The starting design was a 74-residue minibinder against a BLUF domain-containing protein from Paracoccaceae. Every structure and binding outcome described here was computed, and none was measured.

Target: MEHLFTASYRSLARLEHPVDDIAAILTRSQERNRFFGITSLLLFDGRFFLQTIEGPARHVRELLSCIMTDSRHDDVVPFGISDIAERRFPAWQLKLIGPNASAQIAPDLPVMAFTEERLCEVHRSARALARTPVFRTSRRRPGGLI

Starting design: MKVTINGIEFDIEFEYPDQEDDPPFSALIAKADYERNGRVHSLAHVALGVKPTEERKEELLKKLYEKMLEVASQ

Co-folded model of the target and the binder:
Amino acid sequence: MEHLFTASYRSLARLEHPVDDIAAILTRSQERNRFFGITSLLLFDGRFFLQTIEGPARHVRELLSCIMTDSRHDDVVPFGISDIAERRFPAWQLKLIGPNASAQIAPDLPVMAFTEERLCEVHRSARALARTPVFRTSRRRPGGLI
Amino acid sequence: MKVTINGIEFDIEFEYPDQEDDPPFSALIAKADYERNGRVHSLAHVALGVKPTEERKEELLKKLYEKMLEVASQ
């Protein structure tokens, strides 16, 4: 039986080139998270990050440690750290919620209460807005493959 | 889609942005999964702020293929 762990944080982004920097984060996270069995959600509202990571406890703790010292953000506030019975985002190595959607889901992100209740509300809203891409195995329609 | 290079089988897929995603941050993701020594690995390239046109998918696939060749030559 897999022992699952979760951790969240809110931070102040320090990106020189936000679009390129976030593309690099997404690229690395797809590869790293697949390997370590991590699934996650990342909100970026244009100023702040909110991220929830989940997976095997050792790997979640190791990733959180790396996050705490990452130079691409400051003022990192970890919270929502616990064991969990099942994944909240099993389909997403990392799902990005950009500024417009983040303003809908978590307009309070700059002054967010660091509570489980508020975090769960954000998670529900994110899952309701974001959809798993239809082409997990190949594609949902013809064309576009080699 | 499956591609084999030097005996390594890569399972390639694309993840497309939703129409209502933030355009500068809407993500087109190309991934190639492969197995080595009983472990699953993933190679990826992500493009933000682009429409998922055939041209953009070809660009991502070319970059992904470069990574696949690197892995297969090890």

The binder laid its fourth strand along a target helix, with Ala44, Val46 and Leu48 facing the target's stretch from Val19 to Glu31. Binder Asp33 and Lys67 formed salt bridges with target Arg34 and Glu31, respectively. From a binder loop, Phe25 reached a hydrophobic patch around target Ile22 and Phe44, while Asp22 hydrogen-bonded to target Asn100 and Ala101.

## Design 1: S42R

Under S42R, the predicted affinity moved upward. On the binder's fourth strand, serine had rested against target Arg34. Arginine also reached target Glu31 and hydrogen-bonded to Gln30 and Gln93, glutamines with which binder Lys31 lost steady contact. The new bonds apparently outweighed the like charge of nearby Arg34. The mutation was kept.

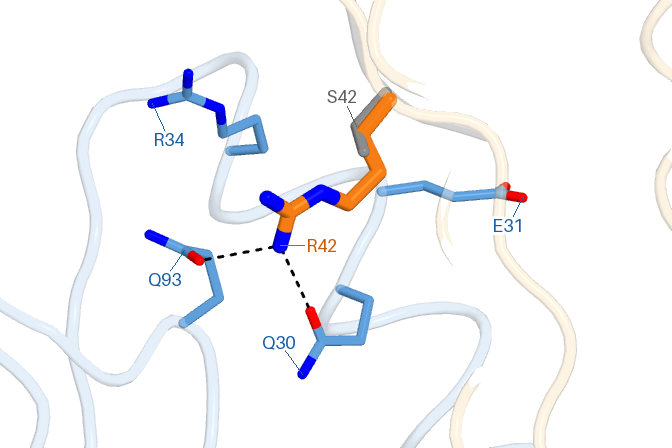
S42R, with the old side chain in gray, the new one in orange, and target Gln30, Glu31, Arg34 and Gln93 in blue. Dashes in these pictures mark polar contacts in a single prediction; the description keeps to bonds found in a majority of the models.

## Design 2: F25M

Predicted affinity after F25M stood about level with that of the best design so far. Methionine covered the same hydrophobic patch and added target Leu96 and Gly98, suggesting that this loop position did not require an aromatic ring. Phenylalanine stayed.

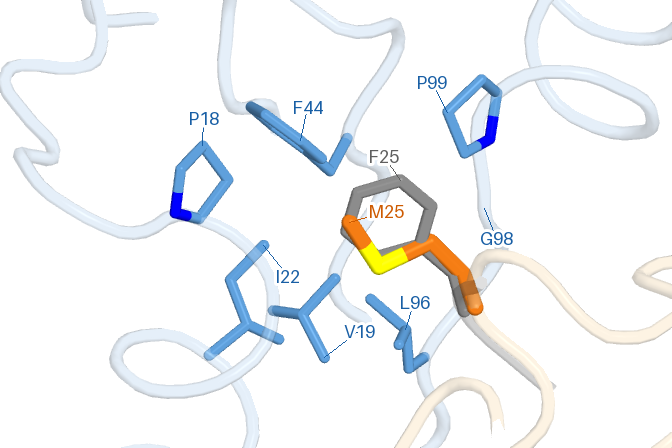
F25M among target Pro18, Val19, Ile22, Phe44, Leu96, Gly98 and Pro99.

## Design 3: P24E/E70K

Where P24E/E70K was made, the modelled affinity climbed. Before and after, binder loop position 24 only grazed target Val19, and helix position 70 made no lasting contact. The binder shifted, however, and its Gln19 gained hydrogen bonds to the backbone of target Leu96 and Gly98. Its Phe25 traded target Pro18 and Val19 for Leu96, and its Asp18 lost a salt bridge to target Lys95. The benefit was probably indirect and could not be assigned to either mutation. Both were carried forward.

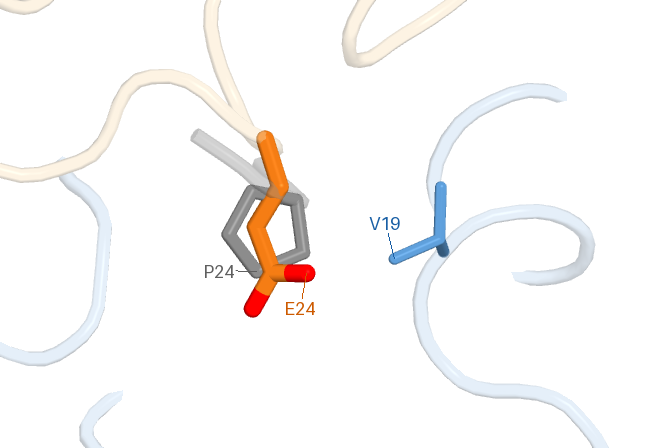
P24E beside target Val19.

## Design 4: P17D

With P17D introduced, the computed affinity for the target rose. Proline, on the binder's second strand, had hardly reached target Lys95. Aspartate lay against that lysine and formed a salt bridge, the likely source of the gain. Binder Phe25 also recovered its contact with target Val19. This became the best design so far.

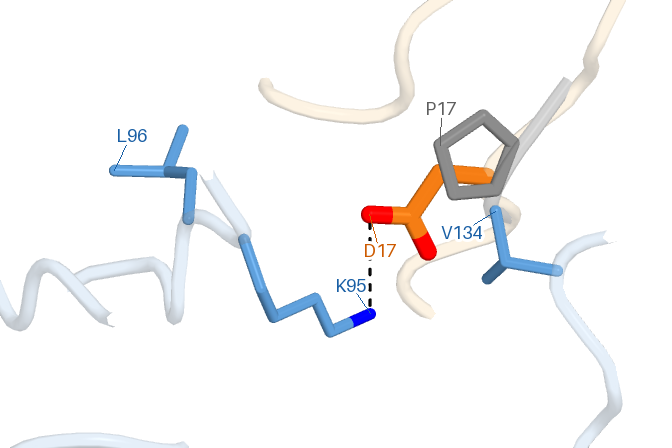
P17D with target Lys95, Leu96 and Val134.

## Design 5: Q19I/V46N

Under Q19I/V46N, the predicted affinity moved sharply downward, and the binder could not be placed reliably. Isoleucine has no side-chain group to replace the hydrogen bonds from binder Gln19 to the target backbone. Asparagine may also have suited target Leu26 and Thr27 less well than valine did. Either change, or both, could have been responsible, and the pair was discarded.

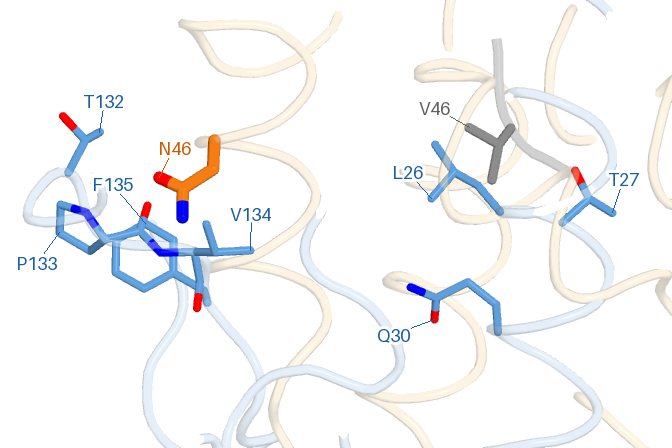
V46N, laid onto the earlier design's pose, with target Leu26, Thr27, Gln30 and Thr132 to Phe135.

## Design 6: L48R

Expected affinity after L48R stood below that of the best design so far. Leucine had nestled among target Val19, Ile22, Ala23 and Leu26. Arginine gained a salt bridge to target Asp20 but gave up Ile22 and Leu26, and binder Val46 lost its backbone hydrogen bond to target Thr27. The charge pair seemingly could not repay those losses, and leucine remained.

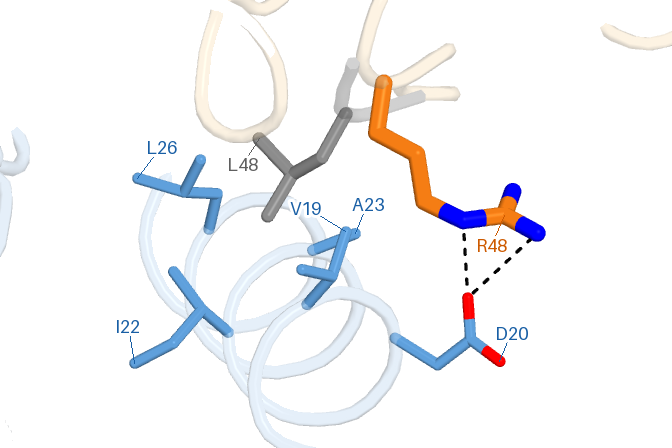
L48R with target Val19, Asp20, Ile22, Ala23 and Leu26.

## Design 7: E15I

Where E15I was made, the predicted affinity was roughly preserved. On the second strand, glutamate had skimmed target Val134 and Phe135, whereas isoleucine leaned on target Arg136. Binder Tyr16 and Asp17 picked up target Phe135 and Trp92, respectively. The extra contacts brought no clear benefit, and the mutation was not kept.

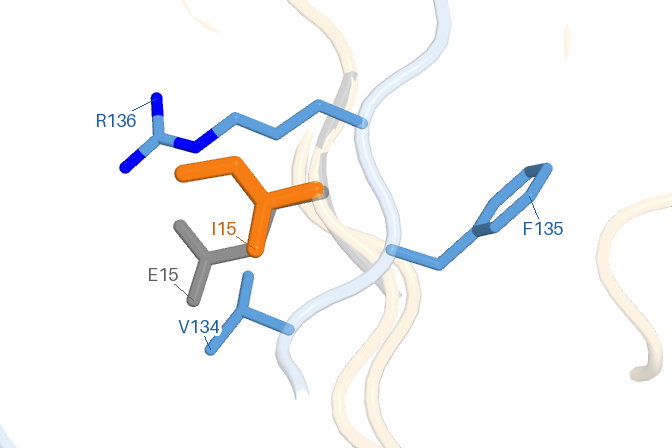
E15I near target Val134, Phe135 and Arg136.

## Design 8: L43I

With L43I introduced, the modelled affinity held about steady. Although on the fourth strand, both isomers only brushed target Glu31, so their branching probably mattered little to the interface. Leucine was retained.

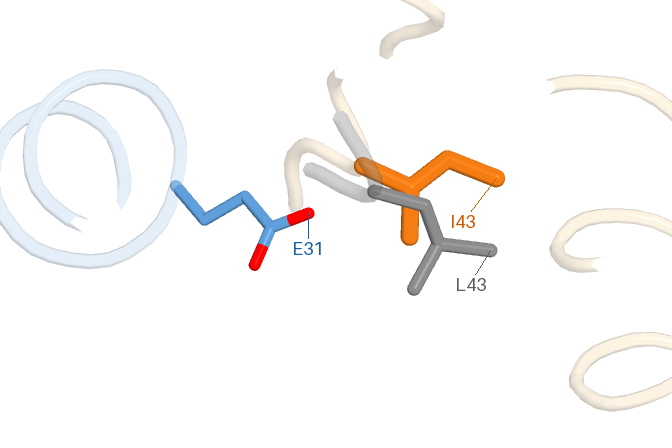
L43I beside target Glu31.

## Design 9: R39I

Under R39I, the computed affinity scarcely moved. Arginine, on the fourth strand, had lain against target Phe35 and hydrogen-bonded to its backbone. Isoleucine kept only the packing, which suggested that the bond was dispensable. The mutation was set aside.

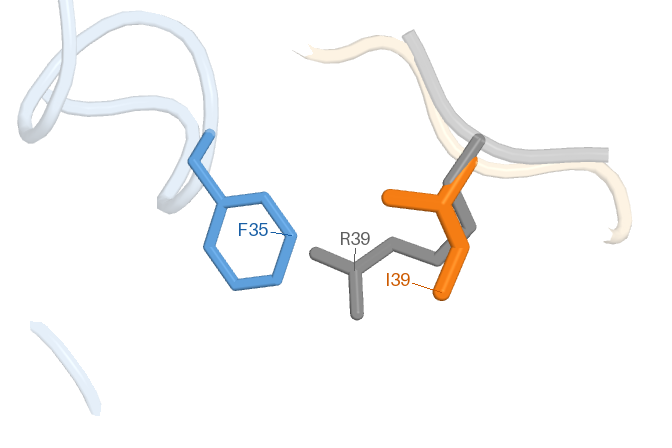
R39I next to target Phe35.

## Design 10: V46T

Predicted affinity after V46T stood roughly level with that of the best design so far. Threonine, shaped much like valine, kept the contact with target Leu26 and the backbone bond to Thr27, while adding contact with Ala23 and a side-chain hydrogen bond to Thr27. Binder Phe14 and Tyr16 also made backbone bonds with target Thr137 and Phe135. These additions gave no net advantage, and valine stayed.

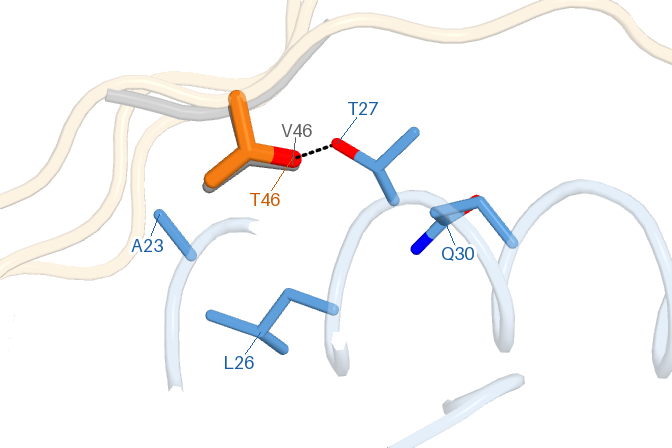
V46T with target Ala23, Leu26, Thr27 and Gln30.

## Design 11: A44R

Where A44R was made, the expected affinity dropped steeply. Alanine had sat against target Gln30, with its backbone bonded to Glu31. Arginine added hydrogen bonds to target Gln30 and Gln93, but the binder shifted, and its Ile29 and Arg42 both lost hold of Gln30. The long side chain probably crowded out its neighbors, and it was rejected.

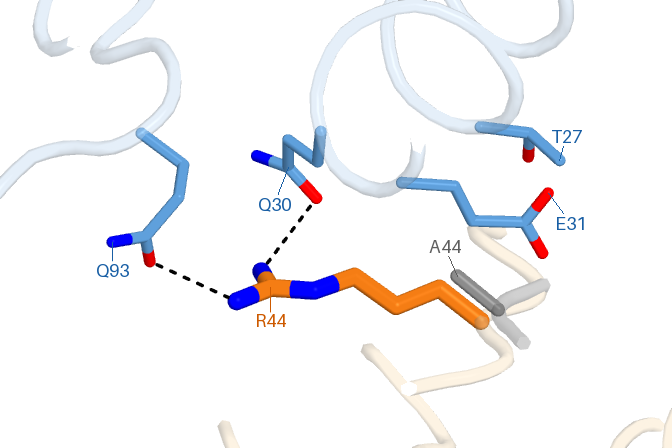
A44R with target Thr27, Gln30, Glu31 and Gln93.

## Design 12: E13R/A44I

With E13R/A44I introduced, the predicted affinity fell a long way. Second-strand position 13 went from marginal contact with target Phe135 and Thr137 to no stable contact. Binder Ile44 pressed against target Gln30 and Glu31, and the binder moved. It lost the Ile29 packing and Arg42 hydrogen bond at target Gln30, along with the Asp33 salt bridge to target Arg34. Bulk at position 44 was a plausible cause, though E13R could have contributed. Neither was kept.

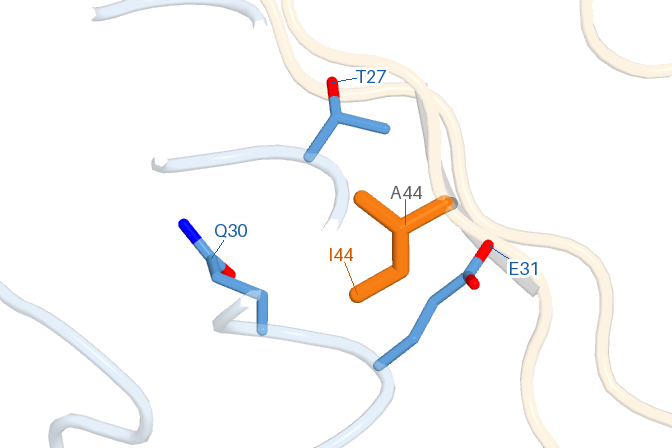
A44I with target Thr27, Gln30 and Glu31.

## Design 13: A44E

Under A44E, the modelled affinity moved far downward. Glutamate kept alanine's contacts and also lay against target Glu31, but binder Ile29, Asp33 and His41 lost their respective interactions with target Gln30, Arg34 and Phe35. Positive, nonpolar and negative replacements had now all accompanied large losses, pointing to size more than charge. Alanine remained.

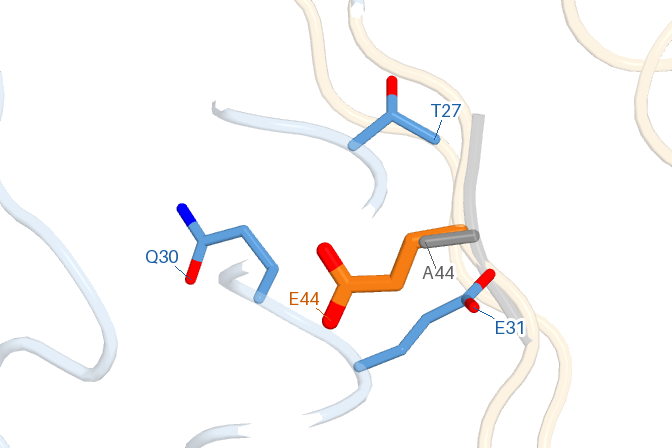
A44E with target Thr27, Gln30 and Glu31.

## Design 14: H41Y

Computed affinity after H41Y stood about level with that of the best design so far. Either ring at this fourth-strand position rested on target Phe35, which binder Tyr16 now also touched. The rings appeared interchangeable, and histidine stayed.

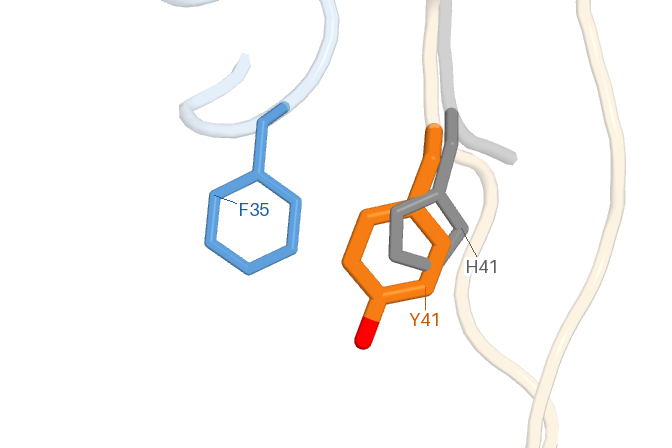
H41Y beside target Phe35.

## Design 15: K31N

Where K31N was made, the predicted affinity was essentially preserved. Lysine, on the third strand, had only grazed target Gln30, whereas asparagine hydrogen-bonded to it. Backbone bonds from binder Phe14 and Tyr16 to target Thr137 and Phe135 appeared again. The contacts did not explain the lack of gain, and the mutation was not adopted.

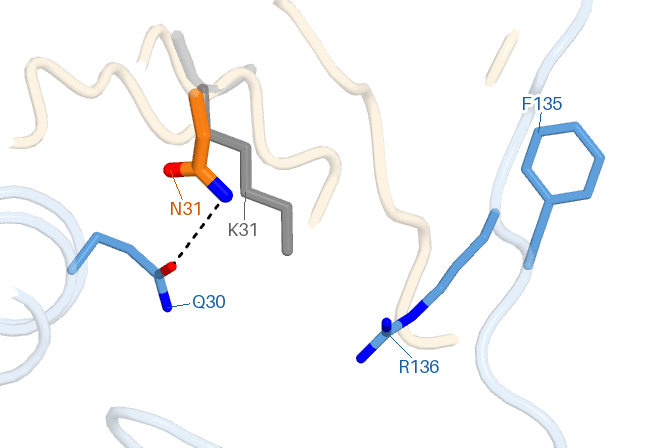
K31N with target Gln30, Phe135 and Arg136.

## Design 16: D21G

With D21G introduced, the expected affinity held nearly steady. This binder loop residue bonded to target Asn100 through its own backbone, so glycine preserved the bond and the side chain seemed unnecessary. Aspartate was left in place.

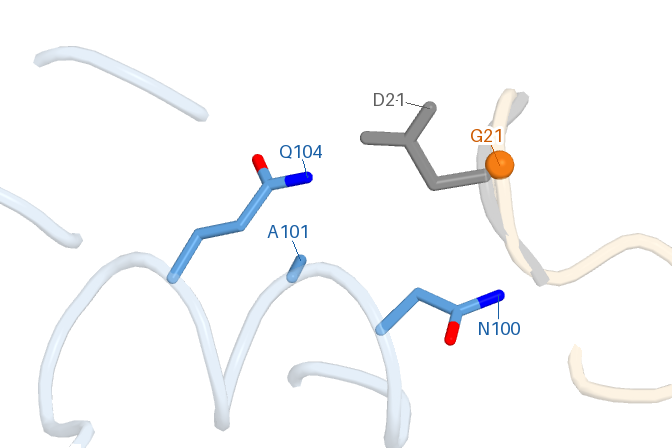
D21G near target Asn100, Ala101 and Gln104.

## What the predictions favored

The best design overall was design 4, which carried P17D/P24E/S42R/E70K. It was predicted to bind far better than the starting design, with a confidently modelled interface.

Final design: MKVTINGIEFDIEFEYDDQEDDPEFSALIAKADYERNGRVHRLAHVALGVKPTEERKEELLKKLYEKMLKVASQ

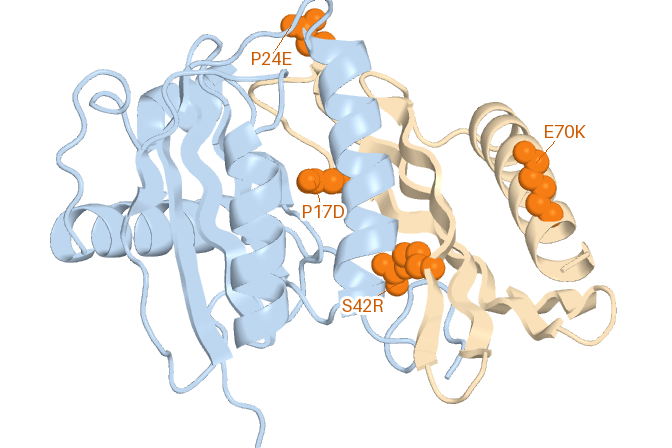
The final complex, with the target in pale blue, the binder in pale orange and side chains that differ from the start as orange spheres.

Along the target helix, the predictions favored a binder strand with arginine at 42 to reach target Gln30 and Gln93, a small alanine at 44, valine or threonine at 46, and a nonpolar leucine at 48. Around that strand, they favored aspartate at binder position 17 opposite target Lys95, and accepted phenylalanine or methionine at 25. Binder Gln19 and Asp22 supplied hydrogen bonds, Ile29 supplied packing, and Asp33 and Lys67 supplied salt bridges, although none was tested alone. Binder positions 15, 21, 31, 39, 41 and 43 tolerated the substitutions tried.

The predictions argued against enlarging position 44, placing arginine at 48, or combining Q19I with V46N. At 44 and 48, new polar bonds did not appear to be worth the contacts they displaced.